# Side-chain changes in a nanobody against glutaredoxin-2

The starting design was a 115-residue nanobody (VHH) modeled against mitochondrial glutaredoxin-2 from Eleutherozoa. All structures and binding effects described here were computed, not measured. Numbering is sequential along each chain.

Target: MASAARQLVKELITKNKVMVFSKSYCPFCMQAKSVLRQAGVQDMGVMELEQRSDGNTIQSIVKEMTGNSTVPSVFIDHKFVGGSSDVQDKFDSGELSRLLQQLGIVKQDA

Starting design: QVQLQESGGGLVQAGGSLRLSCAVSGISVSRSILYWYRQAPGKQRELVAIIFIDGTTAYADSAKGRFTISRDNTKNTVYLQMDNLKPEDTAVYYCNANHRGRNYWGQGTQVTVSS

This is the structural model for those sequences.
Amino acid sequence: MASAARQLVKELITKNKVMVFSKSYCPFCMQAKSVLRQAGVQDMGVMELEQRSDGNTIQSIVKEMTGNSTVPSVFIDHKFVGGSSDVQDKFDSGELSRLLQQLGIVKQDA
Amino acid sequence: QVQLQESGGGLVQAGGSLRLSCAVSGISVSRSILYWYRQAPGKQRELVAIIFIDGTTAYADSAKGRFTISRDNTKNTVYLQMDNLKPEDTAVYYCNANHRGRNYWGQGTQVTVSS
């Protein structure tokens, strides 16, 4: 049911400091996850939508919540960041590393 | 020009209630993800509540059952109803709007809960 899937999405976003809605074979999803790991994220929430029977429903719910109809959809500190290019831009500018350090997600020296 | 203005903070006794408002101009709250965050002295800023574009709400554990986020699309305003306030709720409360991936912050409103 749509309400159960919506509750799951809410819980994933609020209970993970970094959450990625992903498809495991998508190059943009692979890149976003790789960039987050390079920035020092160790405890990353990931949902691989293609591996779930309700994956299309979940992707539709994320679109309704954020306006983003594609993968990846990335949340940091529960805030919607965007997709792969948004994550890459924050990494390239140094903003991502500063945000992760401010949030205590990454230890010093990350 | 996007502006967010919080109001409704103040001094309240423990067990009391406050309603915070965040007036938004320059973007539509109906097409934005809206957040309340707070920052207590000497602590990191933390999430309190979210209202998503479709109206779905979510809360941090510290806020569940006591705080309610809502919005009025006609007034372009976001609210945080805070009930059964405790001294540990003392903080500056900030609203945030995410519109098309960009984040906009208000200047904050002080909430002080006396014991």

The binder's CDR2 lay against target helical residues Arg6, Lys10, Ile13 and Glu64 to Thr66. CDR1, CDR3 and part of the framework met a loop and strand spanning target Asp77 to Phe80. Below, residues are the binder's unless labeled as the target's.

## Phe52Trp, His99Leu and Asn103Asp

Phe52 rested on target Ile13 and Met65. In CDR3, His99 had no lasting contact, and Asn103 grazed target Lys79 and Phe80. With these changes installed, binding was predicted to improve, and the variant became the running best. Trp52 kept the target Met65 contact, Leu99 stayed free, and Asp103 formed salt bridges with target Lys79 and Lys90. Charge pairing plausibly helped, although no change was isolated.

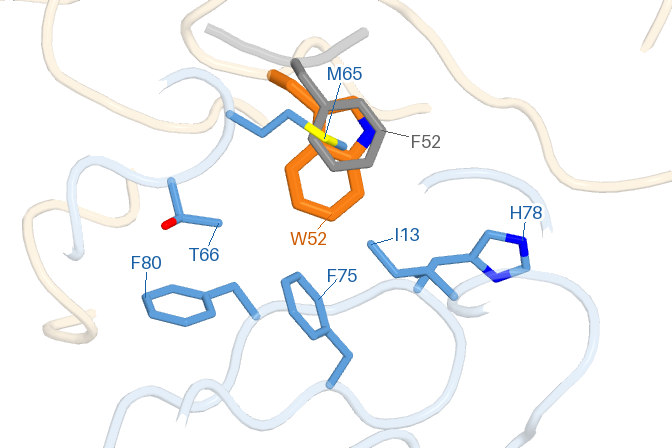
Phe52Trp near target Ile13, Met65 and His78, with the old side chain gray, the new one orange and target residues blue. Only one of the repeated predictions is pictured each time, with dashes for its possible hydrogen bonds; the text follows the consensus of the predictions, so the two can differ.

## Tyr35Phe, Ile53Val and Asp103Arg

Tyr35 touched target Lys79 and hydrogen-bonded to the target Phe80 backbone, Ile53 lay against target Met65 and Thr66, and Asp103 paired with both lysines. There was reason to expect far weaker binding, and no reliable pose emerged. Losing the tyrosine hydroxyl or placing a positive charge beside the lysines could each have contributed.

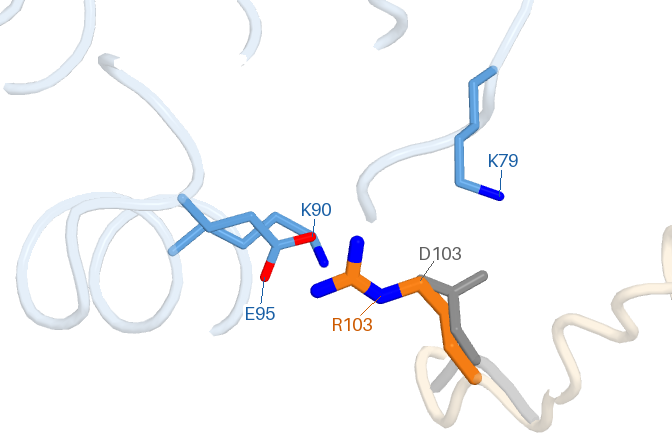
Asp103Arg laid onto the earlier pose, near target Lys79, Lys90 and Glu95.

## Asp54Ile, Asn98Val and Asp103Thr

Asp54 and Asp103 made salt bridges with target Arg6 and the lysines, respectively, while Asn98 hydrogen-bonded to the target Phe80 backbone. Predicted binding after these changes was much weaker, with no dependable placement. Removing polar partners at both ends of the interface was a likely cause.

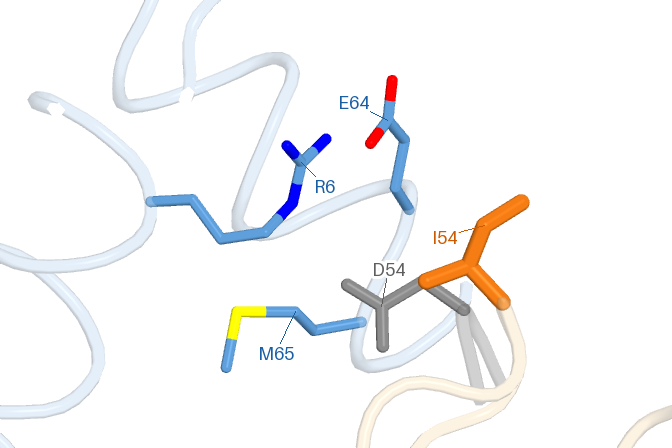
Asp54Ile near target Arg6, Glu64 and Met65.

## Ile33Leu and Asn96Phe

Ile33 contacted target Thr66 and Phe80, and Asn96 hydrogen-bonded to target Lys79. The variant was dropped, with far poorer predicted binding and an uncertain pose. Phenylalanine could not supply that hydrogen bond, and leucine's different branching may have fitted badly.

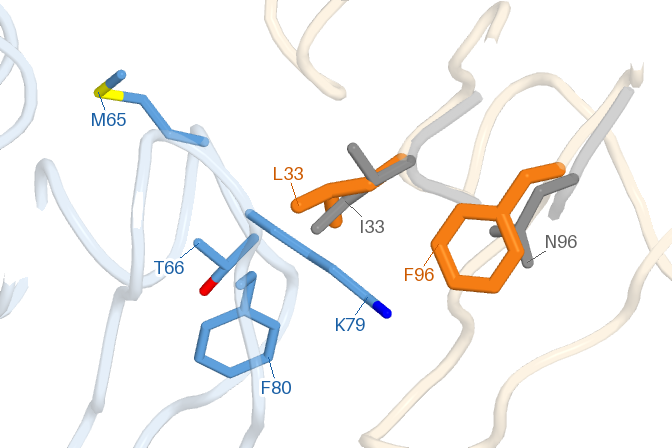
Ile33Leu and Asn96Phe near target Thr66, Lys79 and Phe80.

## Trp52Asp and Thr56Ser

Trp52 lay on target Met65, and Thr56 brushed target Arg6 and Lys10. With both changes installed, the binder was predicted to be superior and became the running best. The pose shifted: Asp52 formed salt bridges with target Arg6 and Lys10, and Ser56 hydrogen-bonded to the latter. These gains apparently outweighed Ile33 leaving target Thr66 and Phe80.

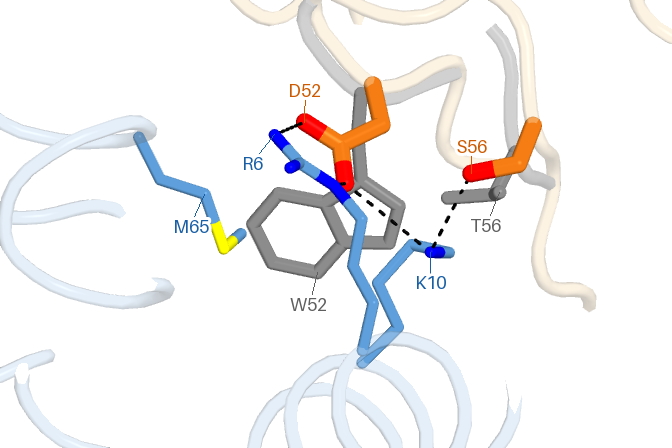
Trp52Asp and Thr56Ser near target Arg6, Lys10 and Met65, with the old binder laid onto the new pose.

## Tyr35Ser, Asp52Gly and Asp54Ser

Tyr35 now engaged target His78 and Lys79, both aspartates paired with target Arg6, and Asp52 also paired with target Lys10. Binding was expected to weaken. In a different pose, Ser35 lost contact, Gly52 skimmed target Glu11, and Ser54 hydrogen-bonded to it. That bond probably could not replace the ring and salt bridges.

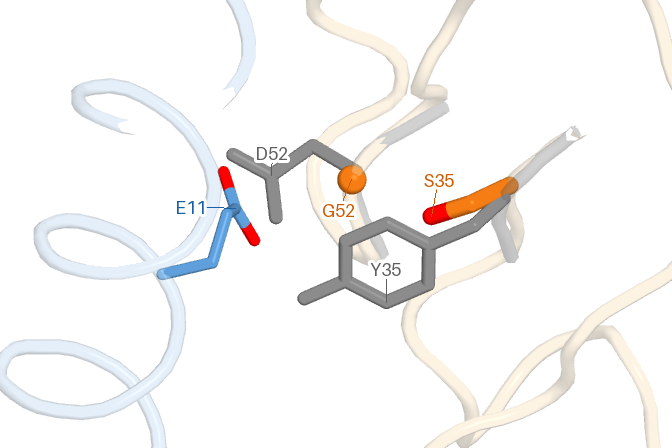
Asp52Gly and Tyr35Ser, with target Glu11 drawn and the old binder laid onto the new pose.

## Arg31Lys and Ala58Leu

Arg31 in CDR1 had no persistent contact, and Ala58 touched target Lys10. Modeled binding after these changes was weaker. Lys31 remained unengaged, while Leu58 reached target Lys10, Glu11 and Thr14. The added contacts did not explain the decline.

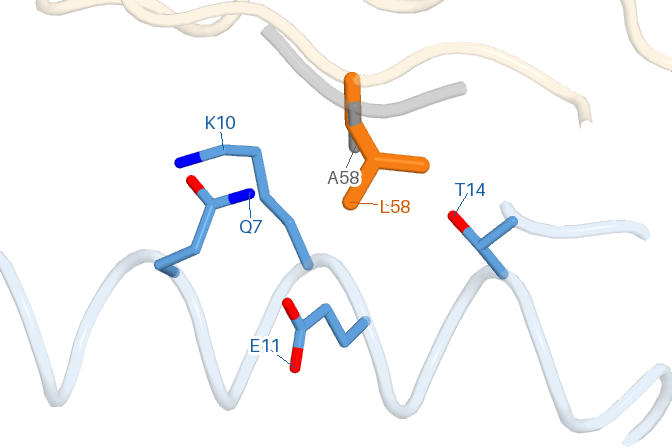
Ala58Leu near target Lys10, Glu11 and Thr14.

## Thr57Gln and Asp103Gln

Thr57 lightly touched target Gln7 and Lys10, and Asp103 rested against target Lys79. This variant was set aside, as it was predicted to bind far worse and had no trustworthy pose. Losing the negative charge near the target lysine may have mattered.

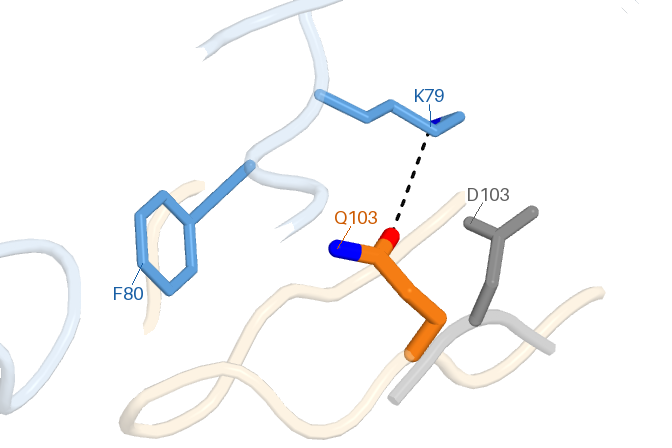
Asp103Gln near target Lys79 and Phe80.

## Asp52Glu and Asn98Lys

Asp52 bridged target Arg6 and Lys10, and Asn98 bonded to the target Phe80 backbone. With these changes installed, the binder was predicted to be far inferior and could not be placed reliably. Glutamate kept the charge but lengthened the reach, while lysine may have suited the already basic strand poorly.

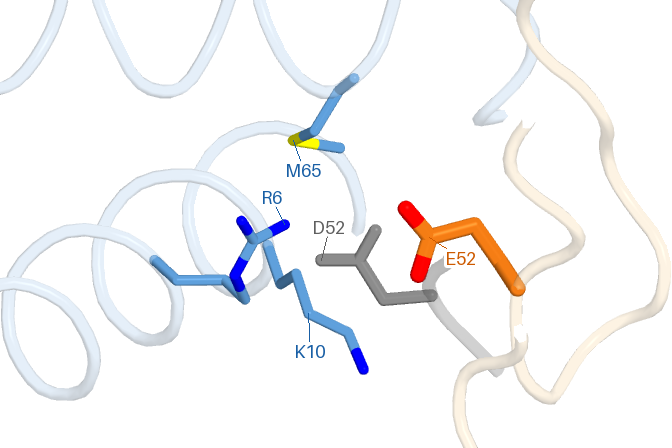
Asp52Glu near target Arg6, Lys10 and Met65.

## Arg31Lys, Asp52Trp and Ala58Leu

Arg31 was free, Asp52 held its salt bridges, and Ala58 touched target Lys10. There was reason to expect stronger binding, and this became the running best. The pose shifted, placing Trp52 against target Lys10 and Met65 and Leu58 against target His78, with Lys31 still free. Ile33 and Tyr35 regained target Phe80. Only Trp52 distinguished this variant from the earlier Arg31Lys and Ala58Leu pair, suggesting that it supported a pose in which the leucine fitted.

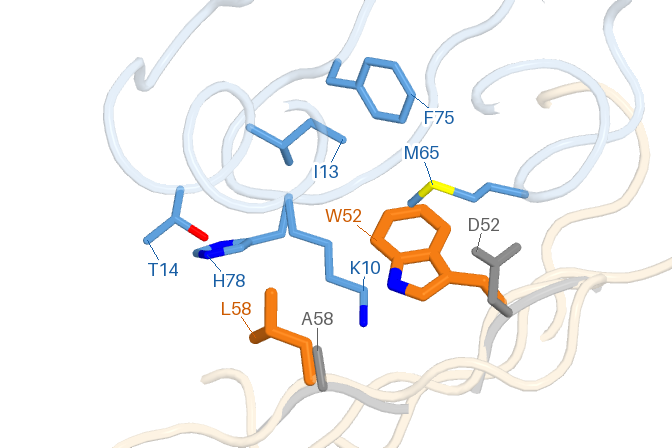
Asp52Trp and Ala58Leu near target Lys10, Met65 and His78, with the old binder laid onto the new pose.

## Ile33Leu, Ile53Lys and Asp103Trp

Ile33 touched target Thr66 and Phe80, Ile53 touched target Met65 and Thr66, and Asp103 paired with target Lys79. Computed binding after these changes was far weaker, and the pose was unresolved. Putting charge on a largely nonpolar patch and replacing a salt bridge with bulk were both plausible penalties.

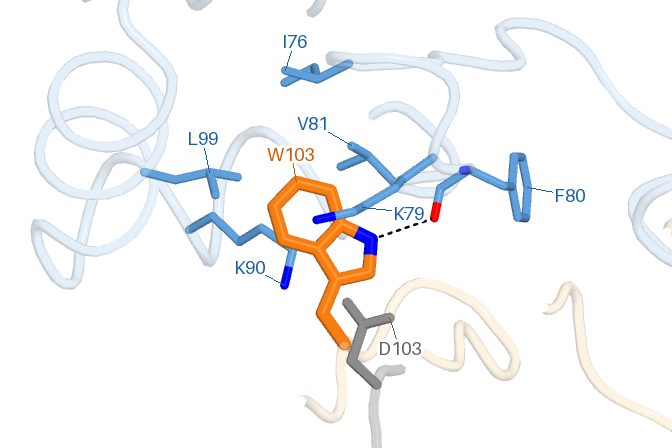
Asp103Trp near target Lys79, Phe80 and Lys90.

## Tyr35Phe, Asp54Thr and Thr57Ile

Tyr35 hydrogen-bonded to the target His78 and Phe80 backbones, Asp54 paired with target Arg6, and the Thr57 backbone bonded to target Lys10. The variant was discarded for much poorer predicted binding, without a credible pose. The missing tyrosine hydroxyl and aspartate charge were likely contributors.

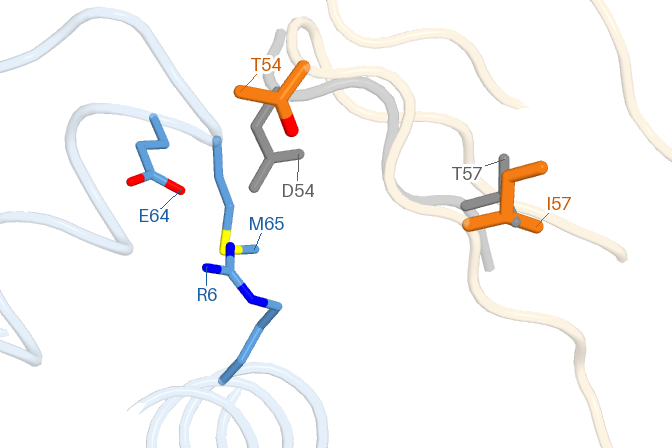
Asp54Thr and Thr57Ile, with target Arg6, Glu64 and Met65 drawn.

## Trp52Val and Thr57Glu

Trp52 covered target Lys10 and Met65, and Thr57 bonded to that lysine through its backbone. With these changes installed, predicted binding fell sharply. Glu57 kept the backbone bond, but Val52 reached only target Met65, and Ile50 lost target His78. Valine may have offered neither an aromatic ring's breadth nor aspartate's charge pairing.

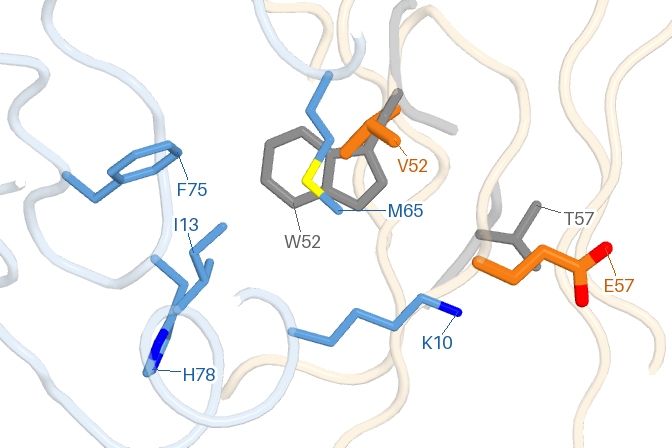
Trp52Val and Thr57Glu near target Lys10, Ile13 and Met65.

## Trp52Tyr, Leu58Glu and Arg100Gly

Trp52 touched target Lys10 and Met65, Leu58 touched target His78, and Arg100 grazed target Phe80 and Asp86. Binding was expected to be about the same, and the running best was retained. Tyr52 kept target Met65, Glu58 formed a salt bridge with target Lys10, and Gly100 remained peripheral. The bridge may have offset lost nonpolar contact.

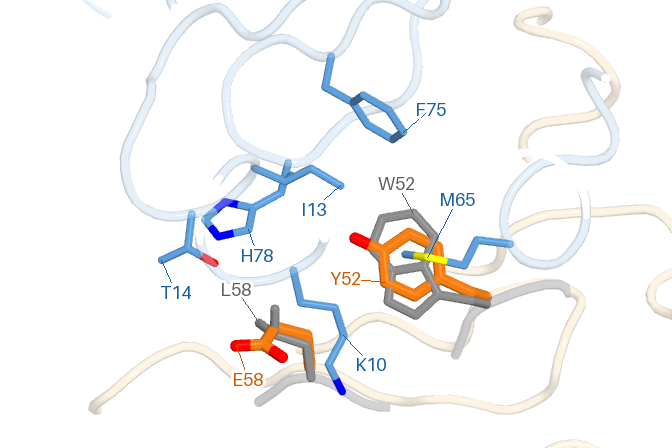
Trp52Tyr and Leu58Glu near target Lys10, Met65 and His78.

## Tyr35Gln and Asn98Met

Both Tyr35 and Asn98 hydrogen-bonded to the target backbone at Phe80, and Tyr35 also at His78. Predicted binding after these changes was much weaker. In a shifted pose, Gln35 only brushed target Lys79, Met98 lay on target Phe80 and Val81, and Tyr37 and Asn96 lost their bonds to target Lys79. Nonpolar contact apparently could not replace this hydrogen-bond network.

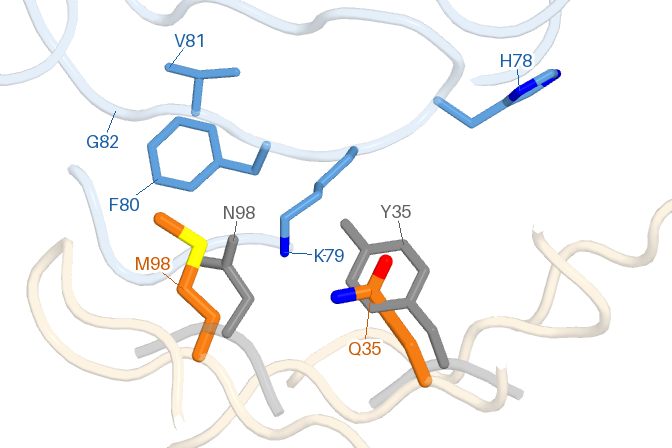
Asn98Met and Tyr35Gln near target His78, Lys79, Phe80 and Val81.

## Asp54Arg, Gly101Lys and Asp103Ile

Asp54 paired with target Arg6, Gly101 skimmed target Phe80 to Gly82 and Lys90, and Asp103 paired with target Lys79. The variant was dropped, with far worse predicted binding and no settled pose. Removing both acids while adding positive charges probably opposed the target's basic residues.

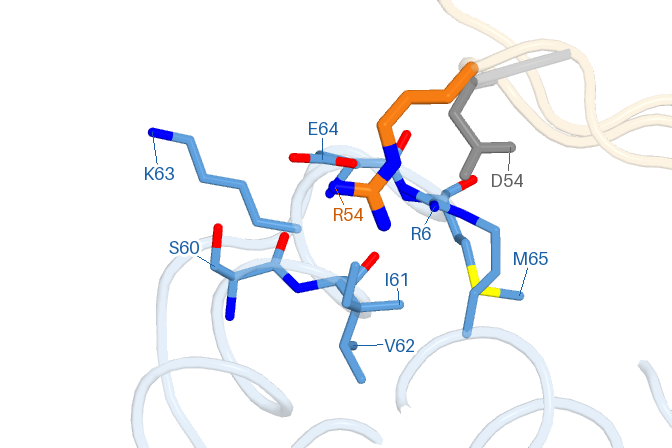
Asp54Arg laid onto the earlier pose, near target Arg6, Glu64 and Met65.

## The final design and what the predictions favor

The overall best carried Arg31Lys, Phe52Trp, Thr56Ser, Ala58Leu, His99Leu and Asn103Asp. It had a confidently modeled interface and was predicted to bind far better than the start.

Final design: QVQLQESGGGLVQAGGSLRLSCAVSGISVSKSILYWYRQAPGKQRELVAIIWIDGSTLYADSAKGRFTISRDNTKNTVYLQMDNLKPEDTAVYYCNANLRGRDYWGQGTQVTVSS

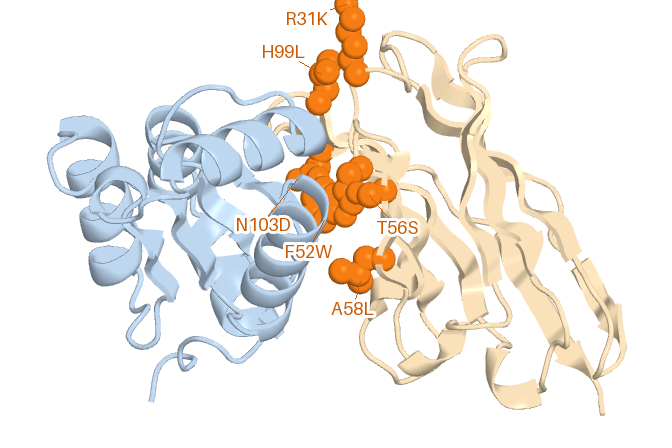
The final complex, with the target pale blue, the binder pale orange and side chains differing from the start as orange spheres.

The predictions favored acids facing the target's basic residues: Asp54 at target Arg6 and Asp103 at target Lys79. They also favored hydrogen-bonding side chains along the target strand, with Tyr35 and Asn98 reaching its backbone and Tyr37 and Asn96 holding target Lys79. Nonpolar contact came from Ile33 and Ile53 around target Met65, Thr66 and Phe80, and from Leu47, Ile50 and Leu58 at target His78.

Position 52 depended on its neighbors. Aspartate did well with Ser56 and Ala58, tryptophan was preferred with Leu58, and tyrosine was tolerated with Glu58.

Because changes came in groups, individual assignments remain inferences. Even so, the predictions argued against removing or reversing the charges at 54 and 103, replacing Tyr35, Asn96 or Asn98, or altering the isoleucines at 33 and 53.